Side-chain replacements in a nanobody modelled against an ArnR1-like winged helix-turn-helix domain-containing protein

Target sequence: MSKDEDSFENESHDDLKYLLGEIGIDILLAIDSGAKNFKTIQIFTGCSISCIKGRIPVLLELDLIYKNNNDYFLTEKGIDFKKEMKNETK

Starting nanobody (VHH), numbered sequentially along the chain: QVQLQESGGGLVQAGGSLRLSCVASGRTISDYTVVWFRQAPGKERKFVAAIRDDRTLYAESVKGRFTISRDNAKNTVHLQMNSLKPEDTAVYYCHSFDPYGPDDYWGKGTQVTVSS

Here is the predicted structure of the unmutated complex.
Amino acid sequence: MSKDEDSFENESHDDLKYLLGEIGIDILLAIDSGAKNFKTIQIFTGCSISCIKGRIPVLLELDLIYKNNNDYFLTEKGIDFKKEMKNETK
Amino acid sequence: QVQLQESGGGLVQAGGSLRLSCVASGRTISDYTVVWFRQAPGKERKFVAAIRDDRTLYAESVKGRFTISRDNAKNTVHLQMNSLKPEDTAVYYCHSFDPYGPDDYWGKGTQVTVSS
């Protein structure tokens, strides 16, 4: 039975950006760019493994990324969030 | 060292209210993002609410019933939980991170049990 829970209606992409911080955003963007695991995320972001381990659980819990077979991918919510950030990078 | 300690959990009847507190010691967390998560038995940990400064975000399942707030003078973040339901039964965790730094902090959790 599929769940038709309402998706989160973020009041503002600025709020998510503000709450996640710079490091959280960098990790999300690295995953979007093809970084699949802690090692490749580290290469893309320059963050230590400790830093990445401190952010991944938050991104997972906010449903911006998901884990499949030990690799990370953006959710649809994560993709929407990324698009909103790009439109407001000025 | 930063230590986070949750309090305010307990047993409450459906429809009741509880107020959780997350008190930080060791450092001021007024500039940090603070997140409440919950983990029900046999389920994955889920986002509940987040706050940084005056910006907040809520999971849809708790929106309108839960309110996150902060008291910077006491280095404390609160979660006011109203209209509680049995599905709100979980261990609630306070989580704080510096938006500019690599480390994060977790509390040990406080049990909330909502009886029908």

The site comprised helical target residues within Asp14–Ile23 and Ser50–Leu62, with adjoining loops. Initially, binder CDR1 and CDR2 lay against target Asp15, Leu16, Tyr18 and Leu19; CDR3 met Leu20, Glu22, Cys51, Arg55 and Val58; and the framework covered Glu61 and Leu62. All structures and binding outcomes here are predictions, unsupported by experimental measurement. Each variant was compared with its parent, the best design up to that point.

(1) p.Tyr58His was predicted to leave binding about unchanged. Neither ring made a persistent target contact from this CDR2 position, although binder Arg55 gained a hydrogen bond to the target Asp14 backbone. The parent was retained.

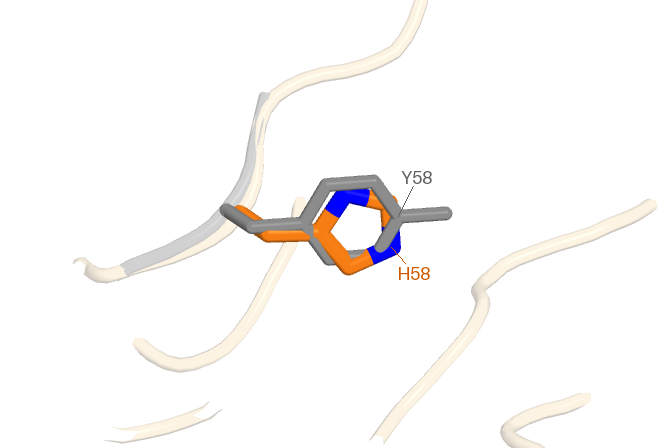
p.Tyr58His, with the old binder overlaid on the new pose and no target residue near enough to draw; close-ups show old side chains gray, new ones orange and target residues blue. In every panel, a dashed line is a polar contact in that particular model; a bond that most other predictions lack is treated as absent in the text.

(2) There was reason to expect that p.Thr33Pro+p.Arg52Lys+p.Gly101Ser weakened binding, and no reliable complex emerged. In the parent, these positions had hydrogen-bonded to the target Leu19 backbone, Tyr18 backbone and Arg55, respectively. Proline lacks threonine's hydroxyl and lysine offers fewer donors than arginine, but no single cause was isolated.

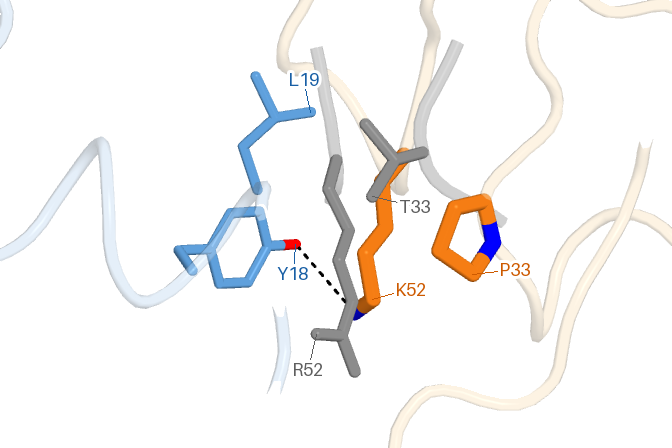
p.Arg52Lys and p.Thr33Pro beside target Tyr18 and Leu19.

(3) Following p.Arg52Gly+p.Tyr58His+p.Phe97Gly, the target was expected to be bound better, and this variant became the parent. The glycines gave up Arg52's hold on target Tyr18 and Phe97's packing against target Leu20, Arg55 and Val58. Binder Thr33 also lost its Leu19 packing, and Asp53 its Tyr18 hydrogen bond. In exchange, binder Arg55, Leu57 and His95 gained packing against target Leu19, Glu61 and Gly54, respectively. Removing bulk may have let the surfaces settle differently.

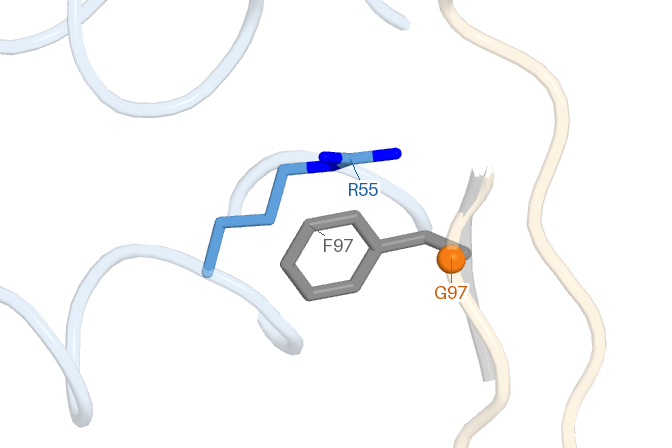
p.Phe97Gly near target Arg55, with the old binder overlaid on the new pose.

(4) p.Tyr32Asp+p.His58Tyr+p.Gly97Phe was predicted to be detrimental to binding and was not kept. Position 32 remained out of contact, and 58 still only grazed target Glu61. The restored CDR3 phenylalanine lay against target Leu20 and Arg55, while binder Asp103 lost its backbone hydrogen bond to that arginine, possibly through crowding.

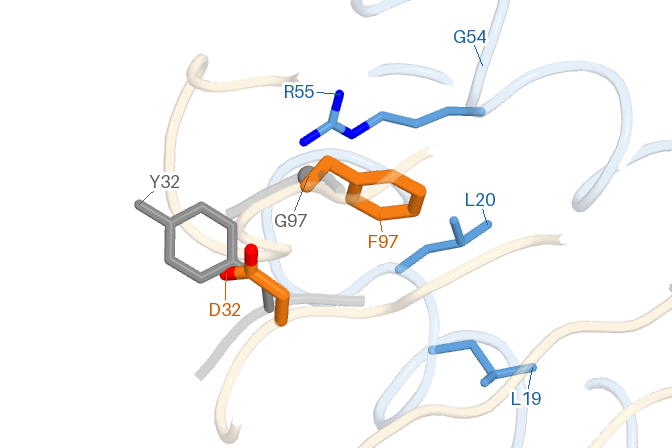
p.Gly97Phe and p.Tyr32Asp with target Leu19, Leu20, Gly54 and Arg55.

(5) In the model, p.Leu57Ala appeared to leave the binder far worse at binding, with no dependable placement on the target. This CDR2 leucine had bridged target Leu19, Glu61 and Leu62. A methyl group was probably too short to cover that largely hydrophobic patch.

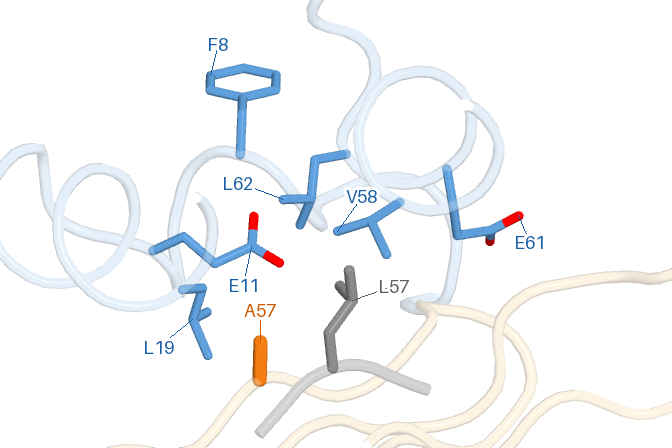
p.Leu57Ala among target Leu19, Val58, Glu61 and Leu62.

(6) Per the model, p.Gly52Leu+p.Thr56Trp+p.Ala59Asn probably impaired recognition severely, leaving the complex undefined. The original CDR2 residues had only brushed target Tyr18 and Leu19 (Gly52), Leu19 (Thr56) and Glu61 (Ala59). Every replacement was larger, so lack of room was a plausible cause.

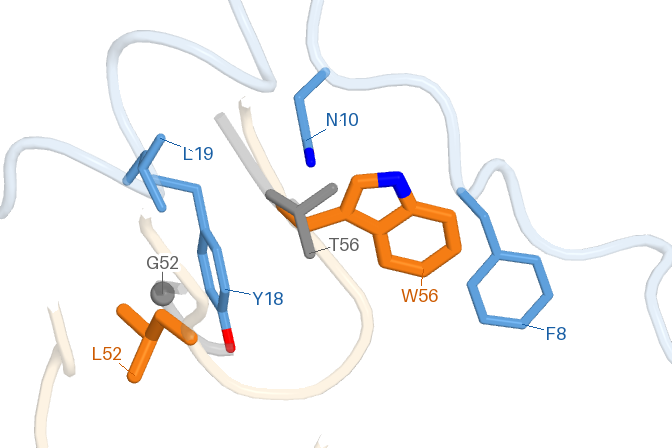
p.Thr56Trp and p.Gly52Leu near target Phe8, Asn10, Tyr18 and Leu19.

(7) Against the parent, p.Ala59His was predicted to give a poorer binder. The imidazole rested on target Glu61, which alanine had scarcely reached. The added contact did not explain the decline, though partly shielding a carboxylate from water can be costly.

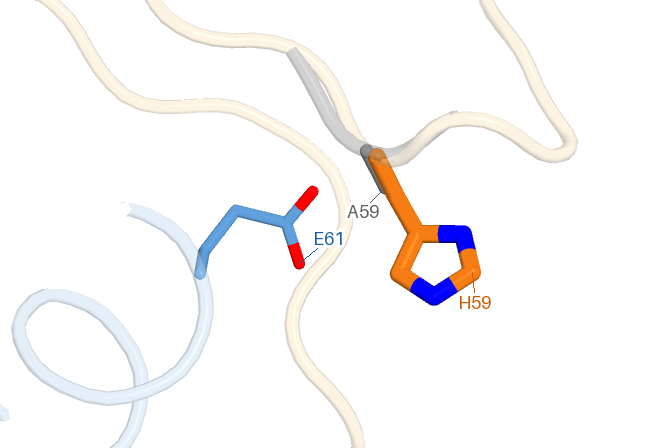
p.Ala59His beside target Glu61.

(8) p.Arg55Gly was expected to weaken binding greatly, and yielded no credible arrangement. This CDR2 arginine had formed a salt bridge with target Asp15 and lain along Asp15, Tyr18 and Leu19. Glycine could supply neither the charge nor the long packing surface.

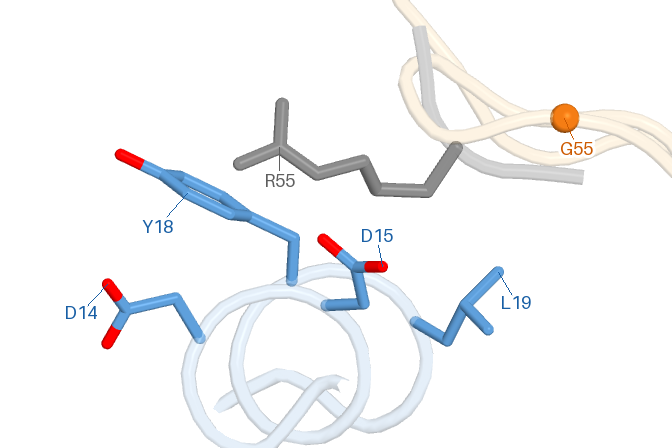
Binder p.Arg55Gly with target Asp14, Asp15, Tyr18 and Leu19.

(9) Following p.Asp53Ser, predicted binding was far worse than the parent's, and the binder's position became uncertain. Asp53 had rested against target Tyr18. Serine may have been too small to preserve that contact, although this alone hardly accounted for so large a loss.

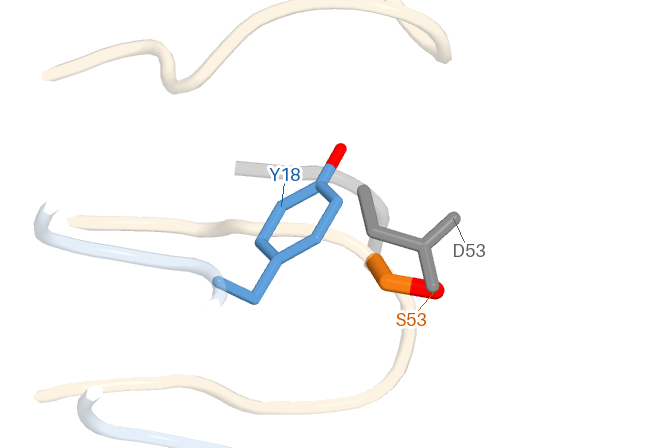
p.Asp53Ser beside target Tyr18.

(10) Applied to this parent, p.Pro99Gly+p.Gly101Ser+p.Asp104Ala was predicted to be highly detrimental, with no trustworthy complex. In CDR3, Pro99 had paired backbone to backbone with target Glu22, Gly101 had bonded through its backbone to target Arg55, and Asp104 had hydrogen-bonded to target Ser50 and the Cys51 backbone. A looser loop and the missing carboxylate could each have contributed.

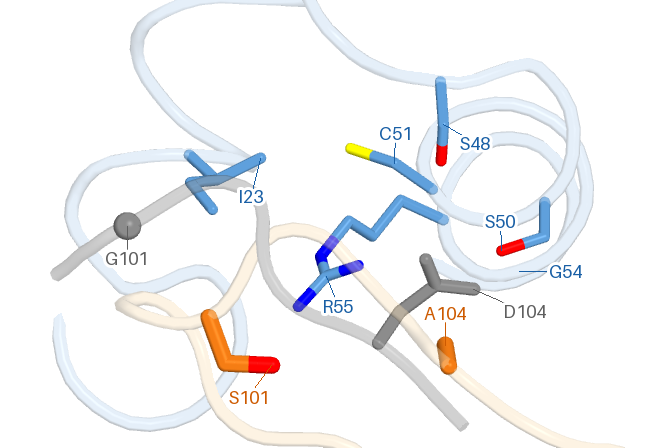
p.Asp104Ala and p.Gly101Ser near target Ile23, Ser50, Cys51 and Arg55.

(11) In the model, p.Asp104Tyr appeared to make binding much worse, again without a settled pose. Target Ser50 and Cys51 lay near the start of a helix, where exposed backbone amides suit a compact, negatively charged acceptor. A bulky neutral ring presumably could not fill that role.

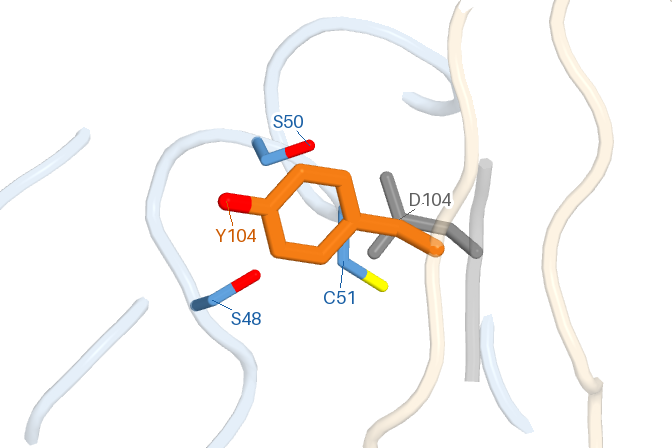
p.Asp104Tyr overlaid on the parent's pose, with target Ser48, Ser50 and Cys51.

(12) Per the model, p.Gly101Ile probably enhanced recognition, and it was carried forward. Glycine's backbone hydrogen bond to target Arg55 gave way to glancing contacts with Ile23 and Arg55. These did not explain the gain; the branched side chain may have restrained CDR3.

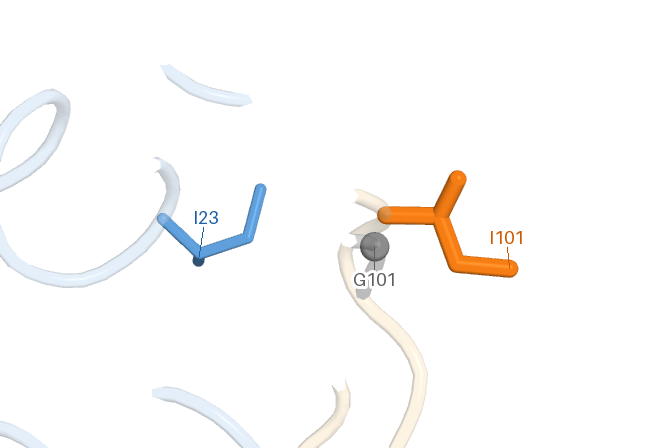
p.Gly101Ile beside target Ile23.

(13) p.Asp98Arg+p.Ile101Arg+p.Asp103Glu was predicted to give a much poorer binder that could not be placed with confidence. All three CDR3 positions had adjoined target Arg55, Asp98 through a backbone hydrogen bond. Adding two positive charges beside that arginine plausibly caused repulsion.

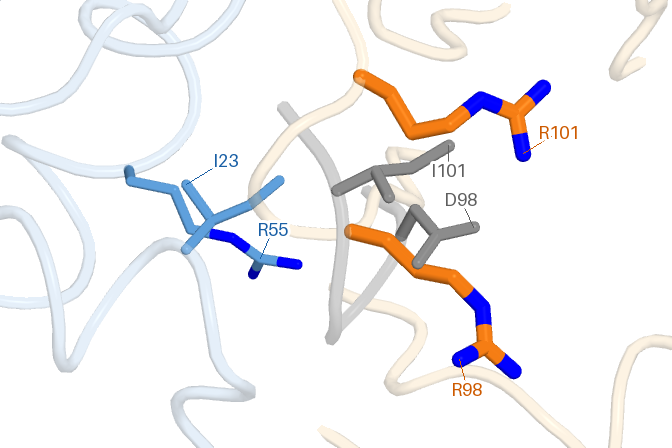
p.Asp98Arg and p.Ile101Arg near target Ile23 and Arg55.

(14) There was reason to expect that p.Asp54Gly made binding neither stronger nor weaker. This CDR2 position had no lasting target contact in either form, so its carboxylate seemed dispensable. The parent stood.

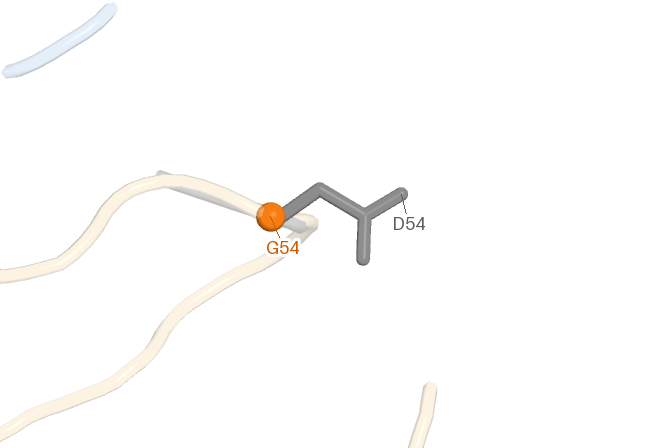
Binder p.Asp54Gly, with no target residue near enough to draw.

(15) Following p.Thr33Val+p.Thr56Ser+p.Asp103Glu, the target was predicted to be bound better, and all three were adopted. In CDR1, threonine's hydrogen bonds to the target Tyr18 and Leu19 backbone were exchanged for valine's hydrophobic packing against Leu19. Glu103 made a backbone hydrogen bond to target Arg55, which Asp103 had only skimmed. Position 56 stayed marginal to Leu19, and binder Phe47 lost its packing on target Val58. Individual contributions were not separable.

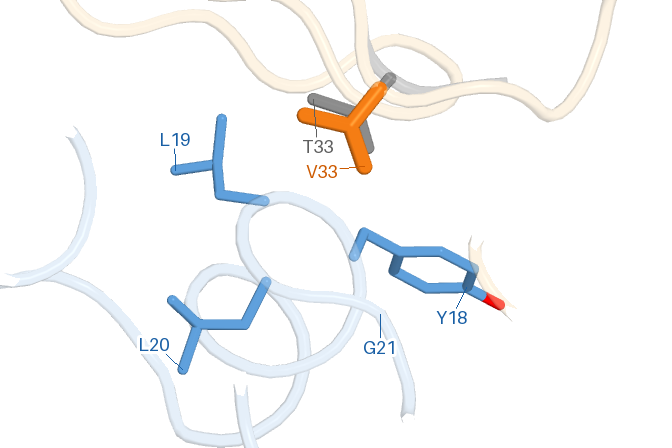
p.Thr33Val with target Tyr18, Leu19, Leu20 and Gly21.

(16) p.Val35Ile+p.Arg55Gly+p.Asp104Ser was predicted to be strongly detrimental, and no convincing complex formed. It removed both the salt bridge to target Asp15 and the carboxylate at target Ser50 and Cys51, while enlarging a residue that had just reached target Gly54 and Val58. Given variant 8, losing the arginine might have sufficed.

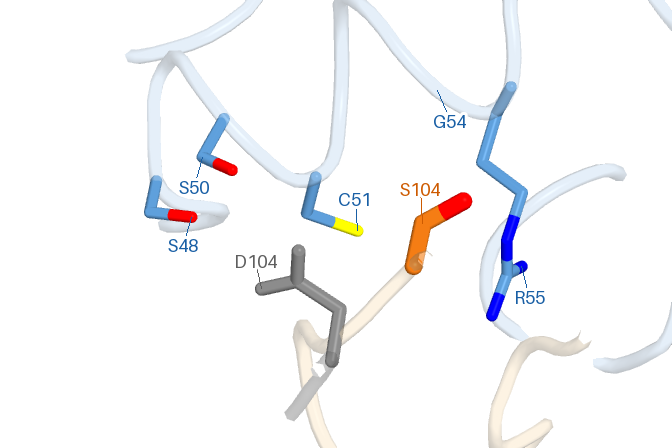
p.Asp104Ser near target Ser48, Ser50 and Cys51.

(17) In the model, p.Asp53Tyr+p.Pro102Lys+p.Asp104Thr appeared to leave the binder worse at binding. Tyr53 still lay against target Tyr18. Lys102 gave up proline's packing on target Ile23 and Gly46 but gained a salt bridge to Asp26 and a hydrogen bond to the Thr45 backbone. Thr104 kept target Cys51 but lost Ser50. Although binder Val33, Val35 and Phe47 added packing, Asp98 and Pro99 lost their backbone bonds to target Arg55, Glu22 and Ile23, suggesting that CDR3 had shifted unfavorably.

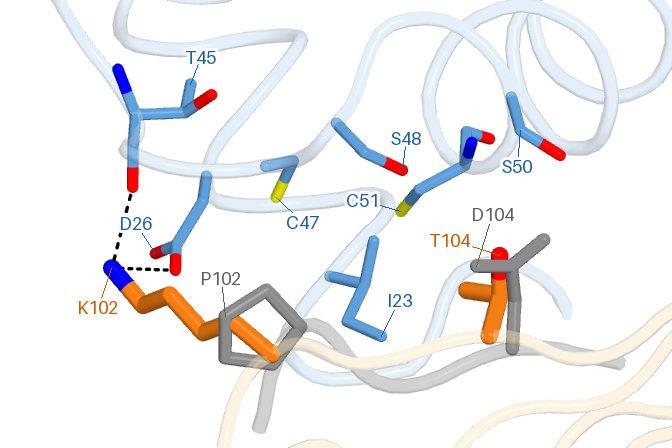
p.Pro102Lys and p.Asp104Thr with target Ile23, Asp26, Thr45, Cys47, Ser50 and Cys51.

(18) Per the model, p.Tyr32Asp probably enhanced recognition, and this variant became the parent. Neither residue steadily touched the target from this CDR1 position, so contacts offered no explanation. The result suggested that the decline in variant 4 had come from its other replacements, although the parents differed.

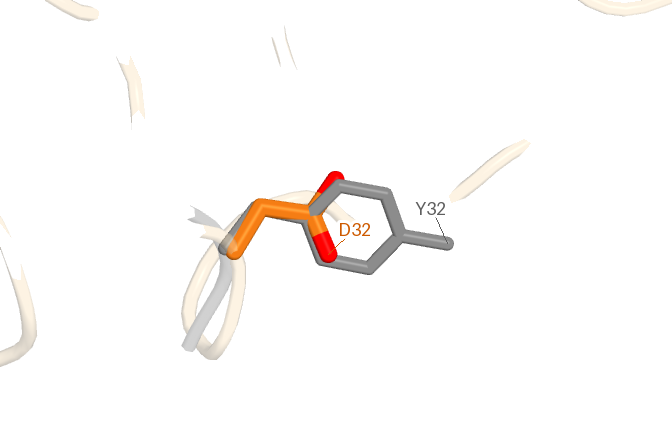
p.Tyr32Asp, with no target residue near enough to draw.

(19) Against the parent, p.Ser56Leu+p.Pro99Met+p.Ile101Tyr was predicted to leave binding about the same, and was not adopted. Met99 kept the backbone bond to target Glu22, lost that to Ile23 and leaned on Gly21. Positions 56 and 101 remained peripheral, while binder Asp104 and Trp106 gained packing on target Ser50 and Lys53, respectively. Gains and losses may have balanced.

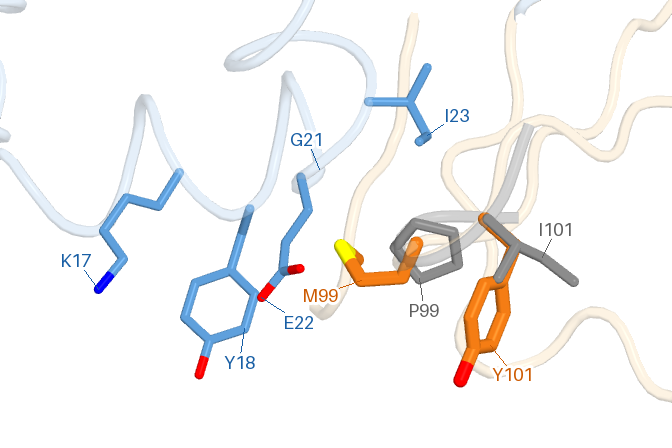
p.Pro99Met and p.Ile101Tyr near target Tyr18, Gly21, Glu22 and Ile23.

Variant 18 was the best overall, with a confidently modelled interface and far better predicted binding than the starting design. It carried p.Tyr32Asp+p.Thr33Val+p.Arg52Gly+p.Thr56Ser+p.Tyr58His+p.Phe97Gly+p.Gly101Ile+p.Asp103Glu.

Final sequence: QVQLQESGGGLVQAGGSLRLSCVASGRTISDDVVVWFRQAPGKERKFVAAIGDDRSLHAESVKGRFTISRDNAKNTVHLQMNSLKPEDTAVYYCHSGDPYIPEDYWGKGTQVTVSS

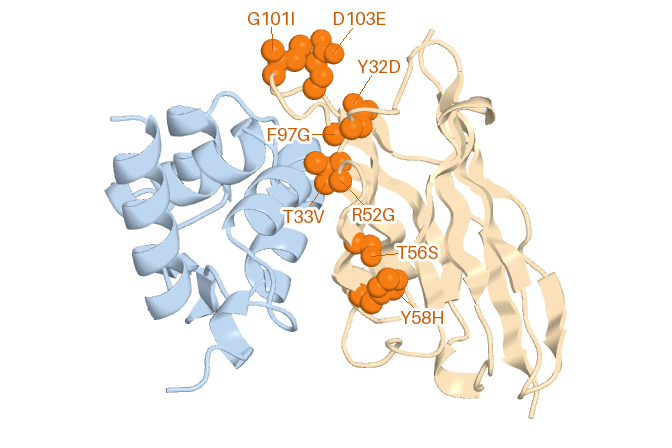
The final complex, with the target pale blue, the binder pale orange and side chains differing from the start as orange spheres.

The predictions favored four binder residues whose individual replacement was very costly: Arg55, long and cationic, at target Asp15; Asp53 against target Tyr18; hydrophobic Leu57 across target Leu19, Glu61 and Leu62; and Asp104, a compact acceptor, at target Ser50 and Cys51. Binder Val33 added nonpolar cover for target Leu19, and framework Phe37, Phe47 and Trp106 lined the helix bearing target Gly54. In CDR3, the preferred arrangement had backbone bonds from Asp98 and Glu103 to target Arg55 and from Pro99 to target Glu22 and Ile23, with Pro102 against target Ile23, Gly46 and Cys47.

Ile101 and Asp32 were each favored despite little or no contact, and glycines at 52 and 97 were favored in combination. The predictions argued against trimming binder residues 53, 55 or 57, an aromatic ring at 104 and histidine at 59. Less certainly, because these came only in combinations, they disfavored added bulk at 52 or 97 and positive charges beside target Arg55.